# Tuning a minibinder against a bacterial ferredoxin domain

Our target was a 2Fe-2S ferredoxin-type domain-containing protein from Actinomycetota, possibly a single domain of it.

Here is the target sequence: MSSMVRVTFDPPGLSVDVAPGTTILEAAWAAGVNILATCAGRGTCGNCAVRLLEGEPGRIRPTPKAVLLPKGMYLACLVEVETPITVRARHLVRLPGSSPQ

And here is the 73-residue starting minibinder: PIEFDDDRLGLTIRLTQIRDDTWRAEAVAKRSGETATVTFLRSRPIFTLRVDGITYRFRAIFDEDMVFLQVLN

Structure prediction before any mutation:
Amino acid sequence: MSSMVRVTFDPPGLSVDVAPGTTILEAAWAAGVNILATCAGRGTCGNCAVRLLEGEPGRIRPTPKAVLLPKGMYLACLVEVETPITVRARHLVRLPGSSPQ
Amino acid sequence: PIEFDDDRLGLTIRLTQIRDDTWRAEAVAKRSGETATVTFLRSRPIFTLRVDGITYRFRAIFDEDMVFLQVLN
Repeated sequence: MSSMVRVTFDPPGLSVDVAPGTTILEAAWAAGVNILATCAGRGTCGNCAVRLLEGEPGRIRPTPKAVLLPKGMYLACLVEVETPITVRARHLVRLPGSSPQ
Repeated sequence: PIEFDDDRLGLTIRLTQIRDDTWRAEAVAKRSGETATVTFLRSRPIFTLRVDGITYRFRAIFDEDMVFLQVLN
């Protein structure tokens, strides 16, 4: 029995519980982690790339154009989570006052 | 060395920096084991590999500690 999947972003150490099938990018937005996504989720620019630190990537959406990432990295806009994961985003857009200190 | 393992293309690609501006790309076809190797300059990071009779053109994009490849054809 589990209807939610925990996605953790390290940095900044934030987590969110999302429905299975939610993309890592959507999970980031739900967690308040602003991942740069200049290609609007098309998977063509690599700015939303994340490194998988723990867990498995889940289902990867197909794309007609091949953009290759180093092993262990994935496009957050194309990965649908199925089980708990921890990822590291390459580009975070920082909000004013986002630091607790 | 930076390794790419792509099931859609059926290739493993390894990028190695051999000098300050010079990189080597080595590709291996997963099904046949055929290999291809080329060098390219980071300042002009477009290269061509031919494997299994298919010609691939790539652009390497270097961003901080990451590189990714765009298929140009």

The site was mostly loop, centered on target residues A66 to K71, with C45, G46, M73 and R90 nearby. At the start, binder residues E3, L69 and V71 made backbone hydrogen bonds to target K71, L68 and A66, respectively. The binder's F4 lay against target L68, L69 and P70, and its D63 formed a salt bridge with target R90.

Every structure and binding outcome here was computed rather than measured. At each step, a script made replacements in the best design so far, and the variant was compared with that design.

## 1. Positions 8, 9 and 69

We began with R to K at position 8, L to F at position 9 and L to Y at position 69. Predicted affinity decreased sharply. Binder L9 and L69 had both rested on target L68, so bulkier rings may have crowded it. The variant could not be placed reliably, however, and the cause remained uncertain.

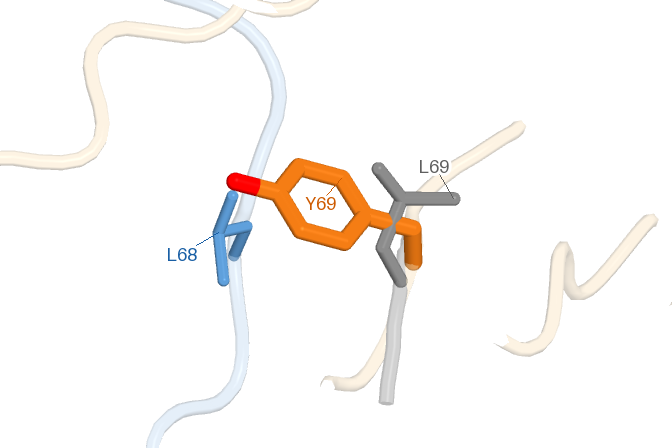
L to Y at position 69, overlaid on the earlier pose near target L68, with the old side chain gray, the new one orange and target residues blue. These views use one predicted model apiece and draw its polar contacts as dashes; some don't hold up in repeat predictions, and the text doesn't count them.

## 2. Position 71

Next came V to P at position 71, which was predicted to be beneficial. Proline, which has no backbone NH, lost the hydrogen bond to target A66 but touched both A66 and L68. Binder R8 gained a hydrogen bond to the A66 backbone, and binder Q70 met target V67. Better packing plausibly outweighed the lost bond, and this became the best design so far.

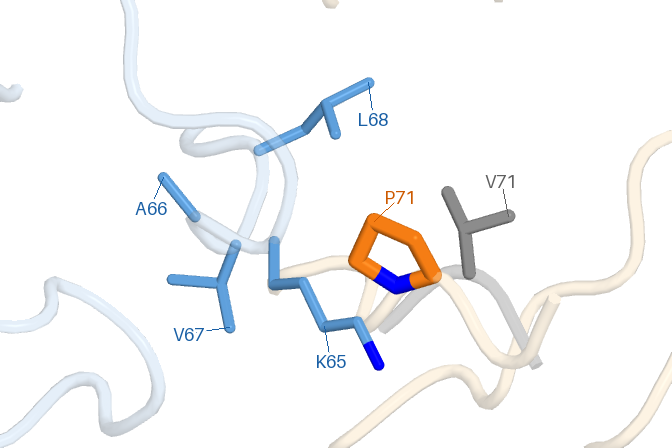
V to P at position 71, beside target K65 through L68.

## 3. Position 4

F to V at position 4 was expected to reduce affinity. Valine still touched target L68 and L69 but no longer reached P70, suggesting it was too small for this nonpolar patch. New polar contacts with target R90 and H91 apparently did not compensate, and phenylalanine stayed.

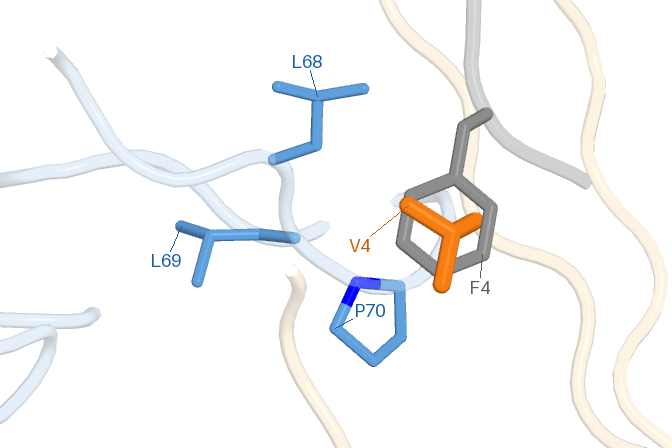
F to V at position 4, with target L68, L69 and P70.

## 4. Positions 8 and 70

Pairing R to Y at position 8 with Q to M at position 70 was predicted to be neutral. Arginine's hydrogen bonds to the backbone of target T63 and A66 gave way to tyrosine packing along P62, T63 and P64, perhaps an even trade. Methionine only grazed target T44 and V67. Neither replacement was kept.

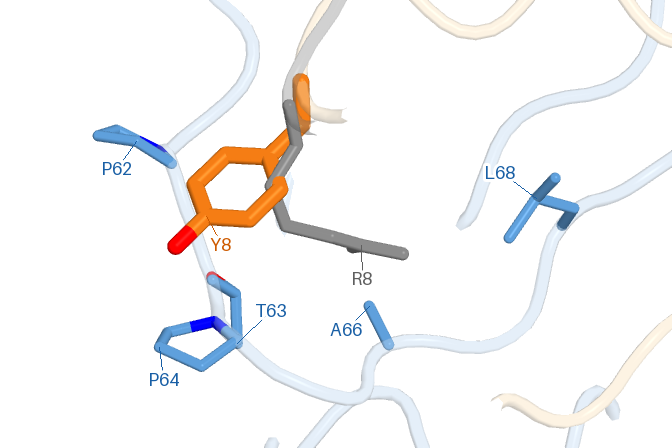
R to Y at position 8, near target P62, T63, P64 and A66.

## 5. Position 69

With L to I at position 69, predicted affinity hardly moved. Side-chain packing against target L68 disappeared, but the backbone hydrogen bond to it survived and may have mattered more. Leucine remained for now.

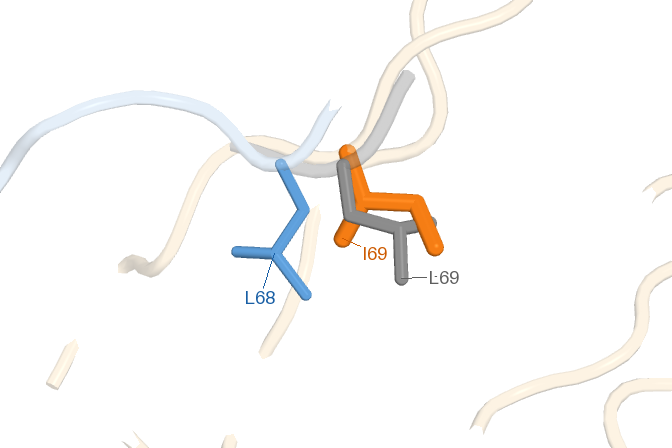
L to I at position 69, next to target L68.

## 6. Positions 66 and 71

This step combined M to L at position 66 with P to D at position 71, leaving predicted affinity about the same. Leucine preserved the contacts with target P70, M73 and R90, whereas aspartate found no lasting partner. Binder R8 lost its hydrogen bonds, possibly offset by a new salt bridge from binder D65 to target R90. The pair was set aside.

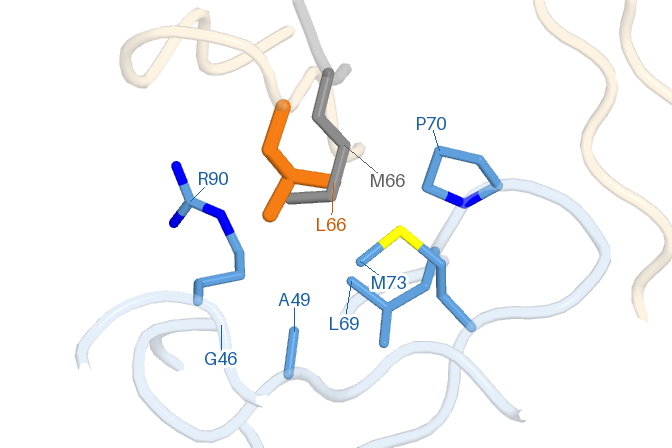
M to L at position 66, among target residues including P70, M73 and R90.

## 7. Position 8

On its own, R to Y at position 8 was predicted to be neutral. Tyrosine gave up the hydrogen bonds to target T63 and A66 and touched only P64, so those bonds seemed dispensable. Arginine stayed in place.

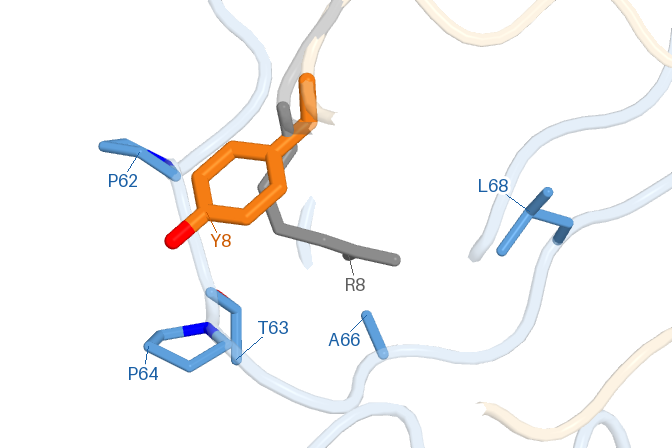
R to Y at position 8, with target P62, T63, P64 and A66.

## 8. Positions 3 and 63

Then came E to D at position 3 and D to E at position 63, and predicted affinity increased. Position 3 kept its backbone hydrogen bond to target K71. Position 63 kept its salt bridge to target R90, and binder D65 added another. Two carboxylates may suit that positive charge, although the D65 bridge had appeared before without a net gain. Both replacements were carried forward, their individual shares unknown.

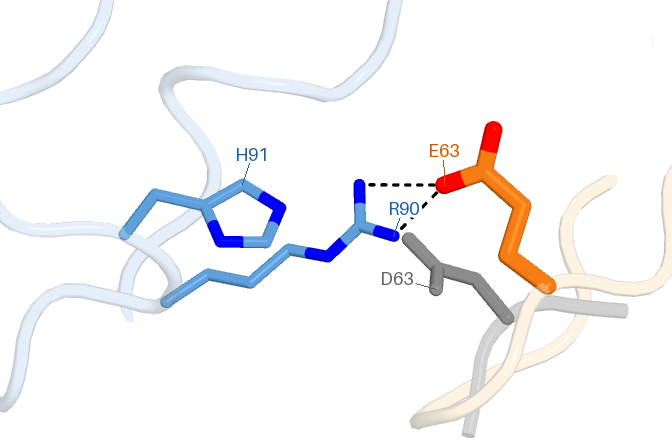
D to E at position 63, beside target R90 and H91.

## 9. Positions 4 and 64

F to D at position 4, together with E to D at position 64, was computed to be strongly unfavorable. No credible binding pose emerged, and both were discarded. Binder E64 had lacked a stable target contact, so the likelier cause was putting a charge where phenylalanine had covered target L68, L69 and P70.

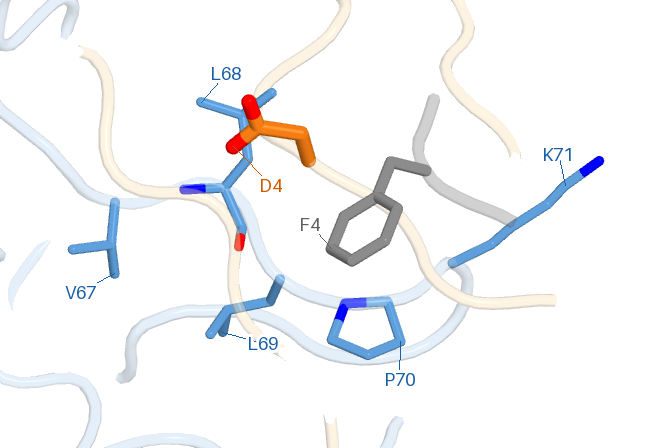
F to D at position 4, overlaid on the earlier pose beside target V67 through K71.

## 10. Positions 8, 68 and 69

Here the replacements were R to Y at position 8, F to M at position 68 and L to I at position 69. Together they were expected to enhance affinity, and all were adopted. Tyrosine lay along target P62, T63 and P64, and isoleucine kept the backbone bond to target L68. Methionine lost phenylalanine's contacts with target C45 and V67 but retained target L69, which binder M66 now touched too.

The tyrosine and isoleucine had each been neutral in an earlier background. That made flexible methionine a tempting explanation, but it was never tested alone.

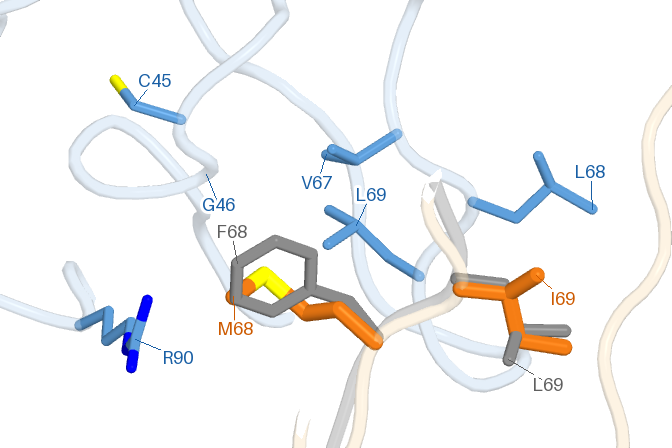
F to M at position 68 and L to I at position 69, near target C45, V67, L68 and L69.

## 11. Positions 4 and 71

Predicted affinity decreased steeply with F to V at position 4 and P to V at position 71. Both binder I2 and position 4 lost target P70. At position 71, valine merely brushed target A66 and L68, where proline had nestled against them and K65. Packing apparently thinned in two places, and the variant was dropped.

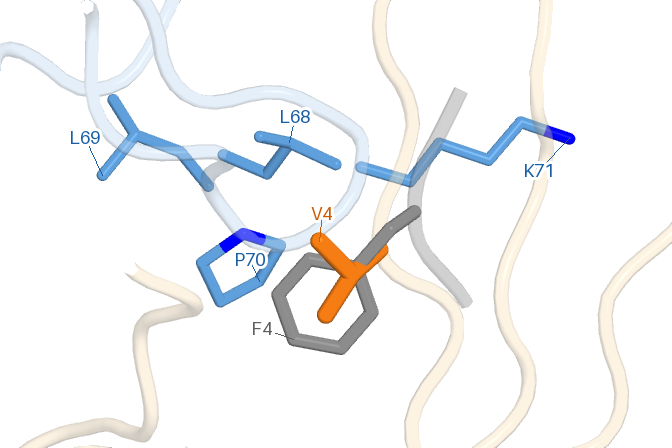
F to V at position 4, with target L68 through K71.

## 12. Positions 4 and 70

F to I at position 4 with Q to K at position 70 was predicted to be highly deleterious. Lysine made fuller contact with target V67, but binder P71 lost target A66. Isoleucine, like valine, missed target P70, again suggesting that the ring's reach mattered. Neither was retained.

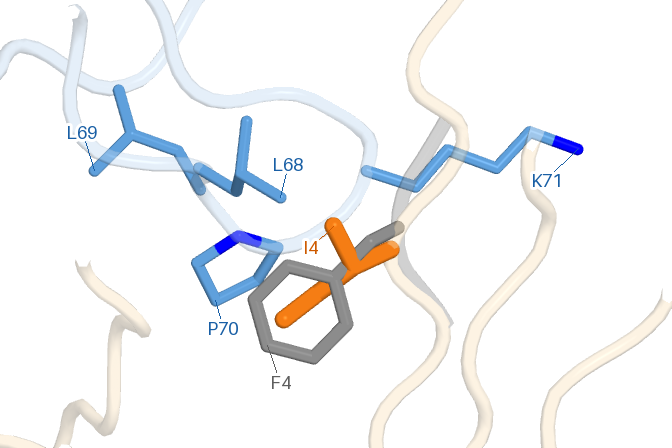
F to I at position 4, facing target L68 through K71.

## 13. Position 65

A single replacement, D to I at position 65, was expected to reduce affinity greatly. Isoleucine still lay against target R90 but could not form the salt bridge. This was the clearest hint that R90 needed a negative partner here, and aspartate stayed.

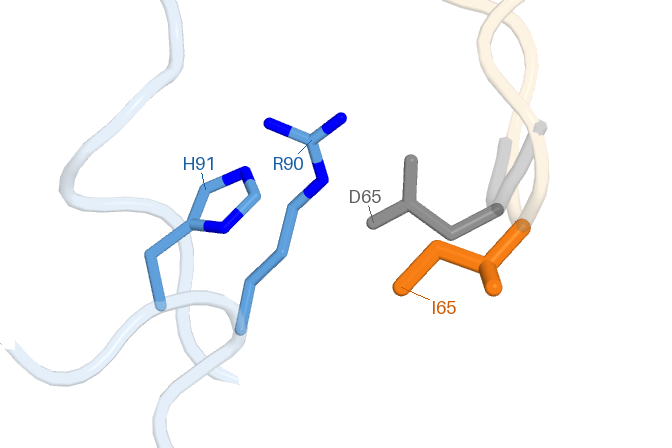
D to I at position 65, near target R90 and H91.

## 14. Positions 63, 67 and 69

This step made E to Q at position 63, V to L at position 67 and I to Y at position 69. The set was computed to be very unfavorable and was not kept. With no dependable pose, we could only speculate: glutamine removed a charge facing target R90, and tyrosine may have crowded target L68, as suspected in step 1.

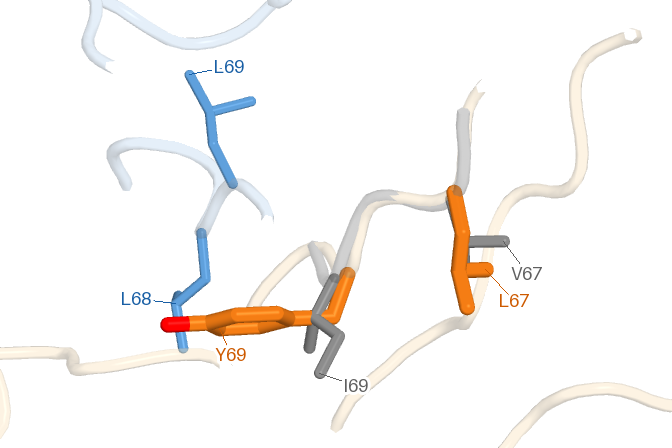
I to Y at position 69 and V to L at position 67, overlaid on the earlier pose near target L68 and L69.

## 15. Positions 9 and 67

After L to W at position 9 and V to I at position 67, predicted affinity decreased. Tryptophan touched target P64 instead of L68, perhaps because it was too large for leucine's place. Position 67 only skimmed target P70 either way. The best design so far stood.

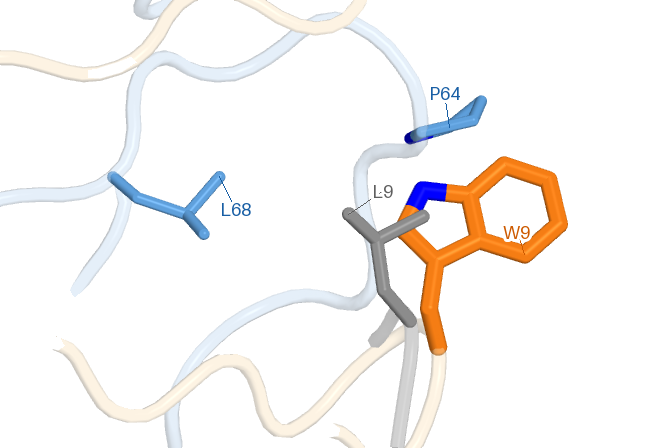
L to W at position 9, with target P64 and L68.

## 16. Positions 4, 6 and 8

Next were F to Y at position 4, D to Y at position 6 and Y to V at position 8, jointly predicted to be severely deleterious. Binder Y6 took over the patch of target L68, L69 and P70, leaving Y4 only P70. Binder V8 moved to target L68, and the backbone bond to target K71 passed from binder D3 to D5. The strand seemed to have slipped out of register, and the set was discarded.

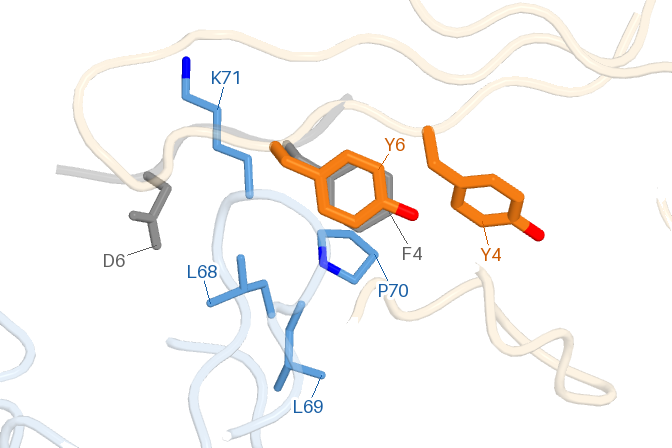
F to Y at position 4 and D to Y at position 6, with the old binder overlaid on the new pose near target L68 through K71.

## 17. Positions 4 and 70

F to L at position 4 with Q to M at position 70 was computed to be strongly unfavorable, and neither was kept. The complex could not be modelled with confidence. Methionine at position 70 had been tolerated in step 4, so suspicion fell on losing the ring against target L68, L69 and P70.

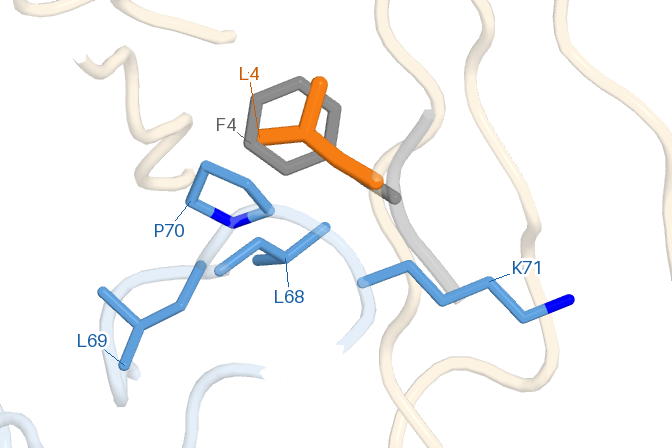
F to L at position 4, overlaid on the earlier pose beside target L68 through K71.

## What this target wants

The best design came from step 10 and included the replacements from steps 2 and 8. Its predicted affinity was far above the starting design's, with a confidently modelled interface.

Here is its sequence: PIDFDDDYLGLTIRLTQIRDDTWRAEAVAKRSGETATVTFLRSRPIFTLRVDGITYRFRAIFEEDMVMIQPLN

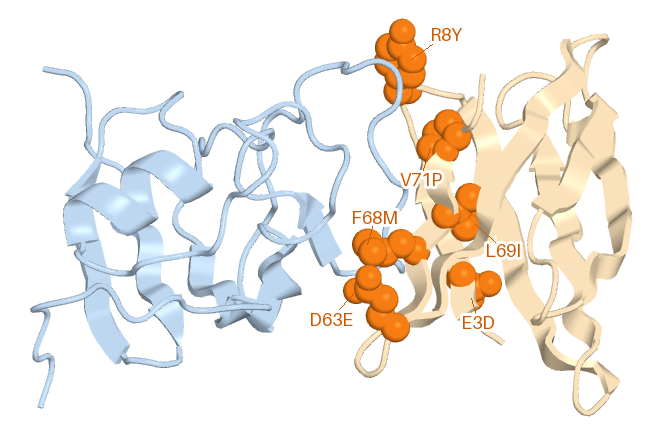
The final complex, with the target pale blue, the binder pale orange and side chains differing from the start as orange spheres.

The predictions favored phenylalanine at binder position 4, spanning target L68, L69 and P70. Every variant that replaced it fared worse, although only valine was tested alone. They also favored acidic side chains facing target R90, at position 65 most clearly and probably at 63.

Binder positions 3 and 69 anchored the interface through backbone bonds to target K71 and L68. Around them, the favored designs had leucine at 9, leucine or isoleucine at 69, proline at 71, and nonpolar chains such as methionine at 66 and 68. Position 8 accepted arginine or tyrosine.

The predictions argued against shrinking position 4, removing the charge at 65 and, more tentatively, putting bulky aromatics at 6, 9 or 69, near target L68.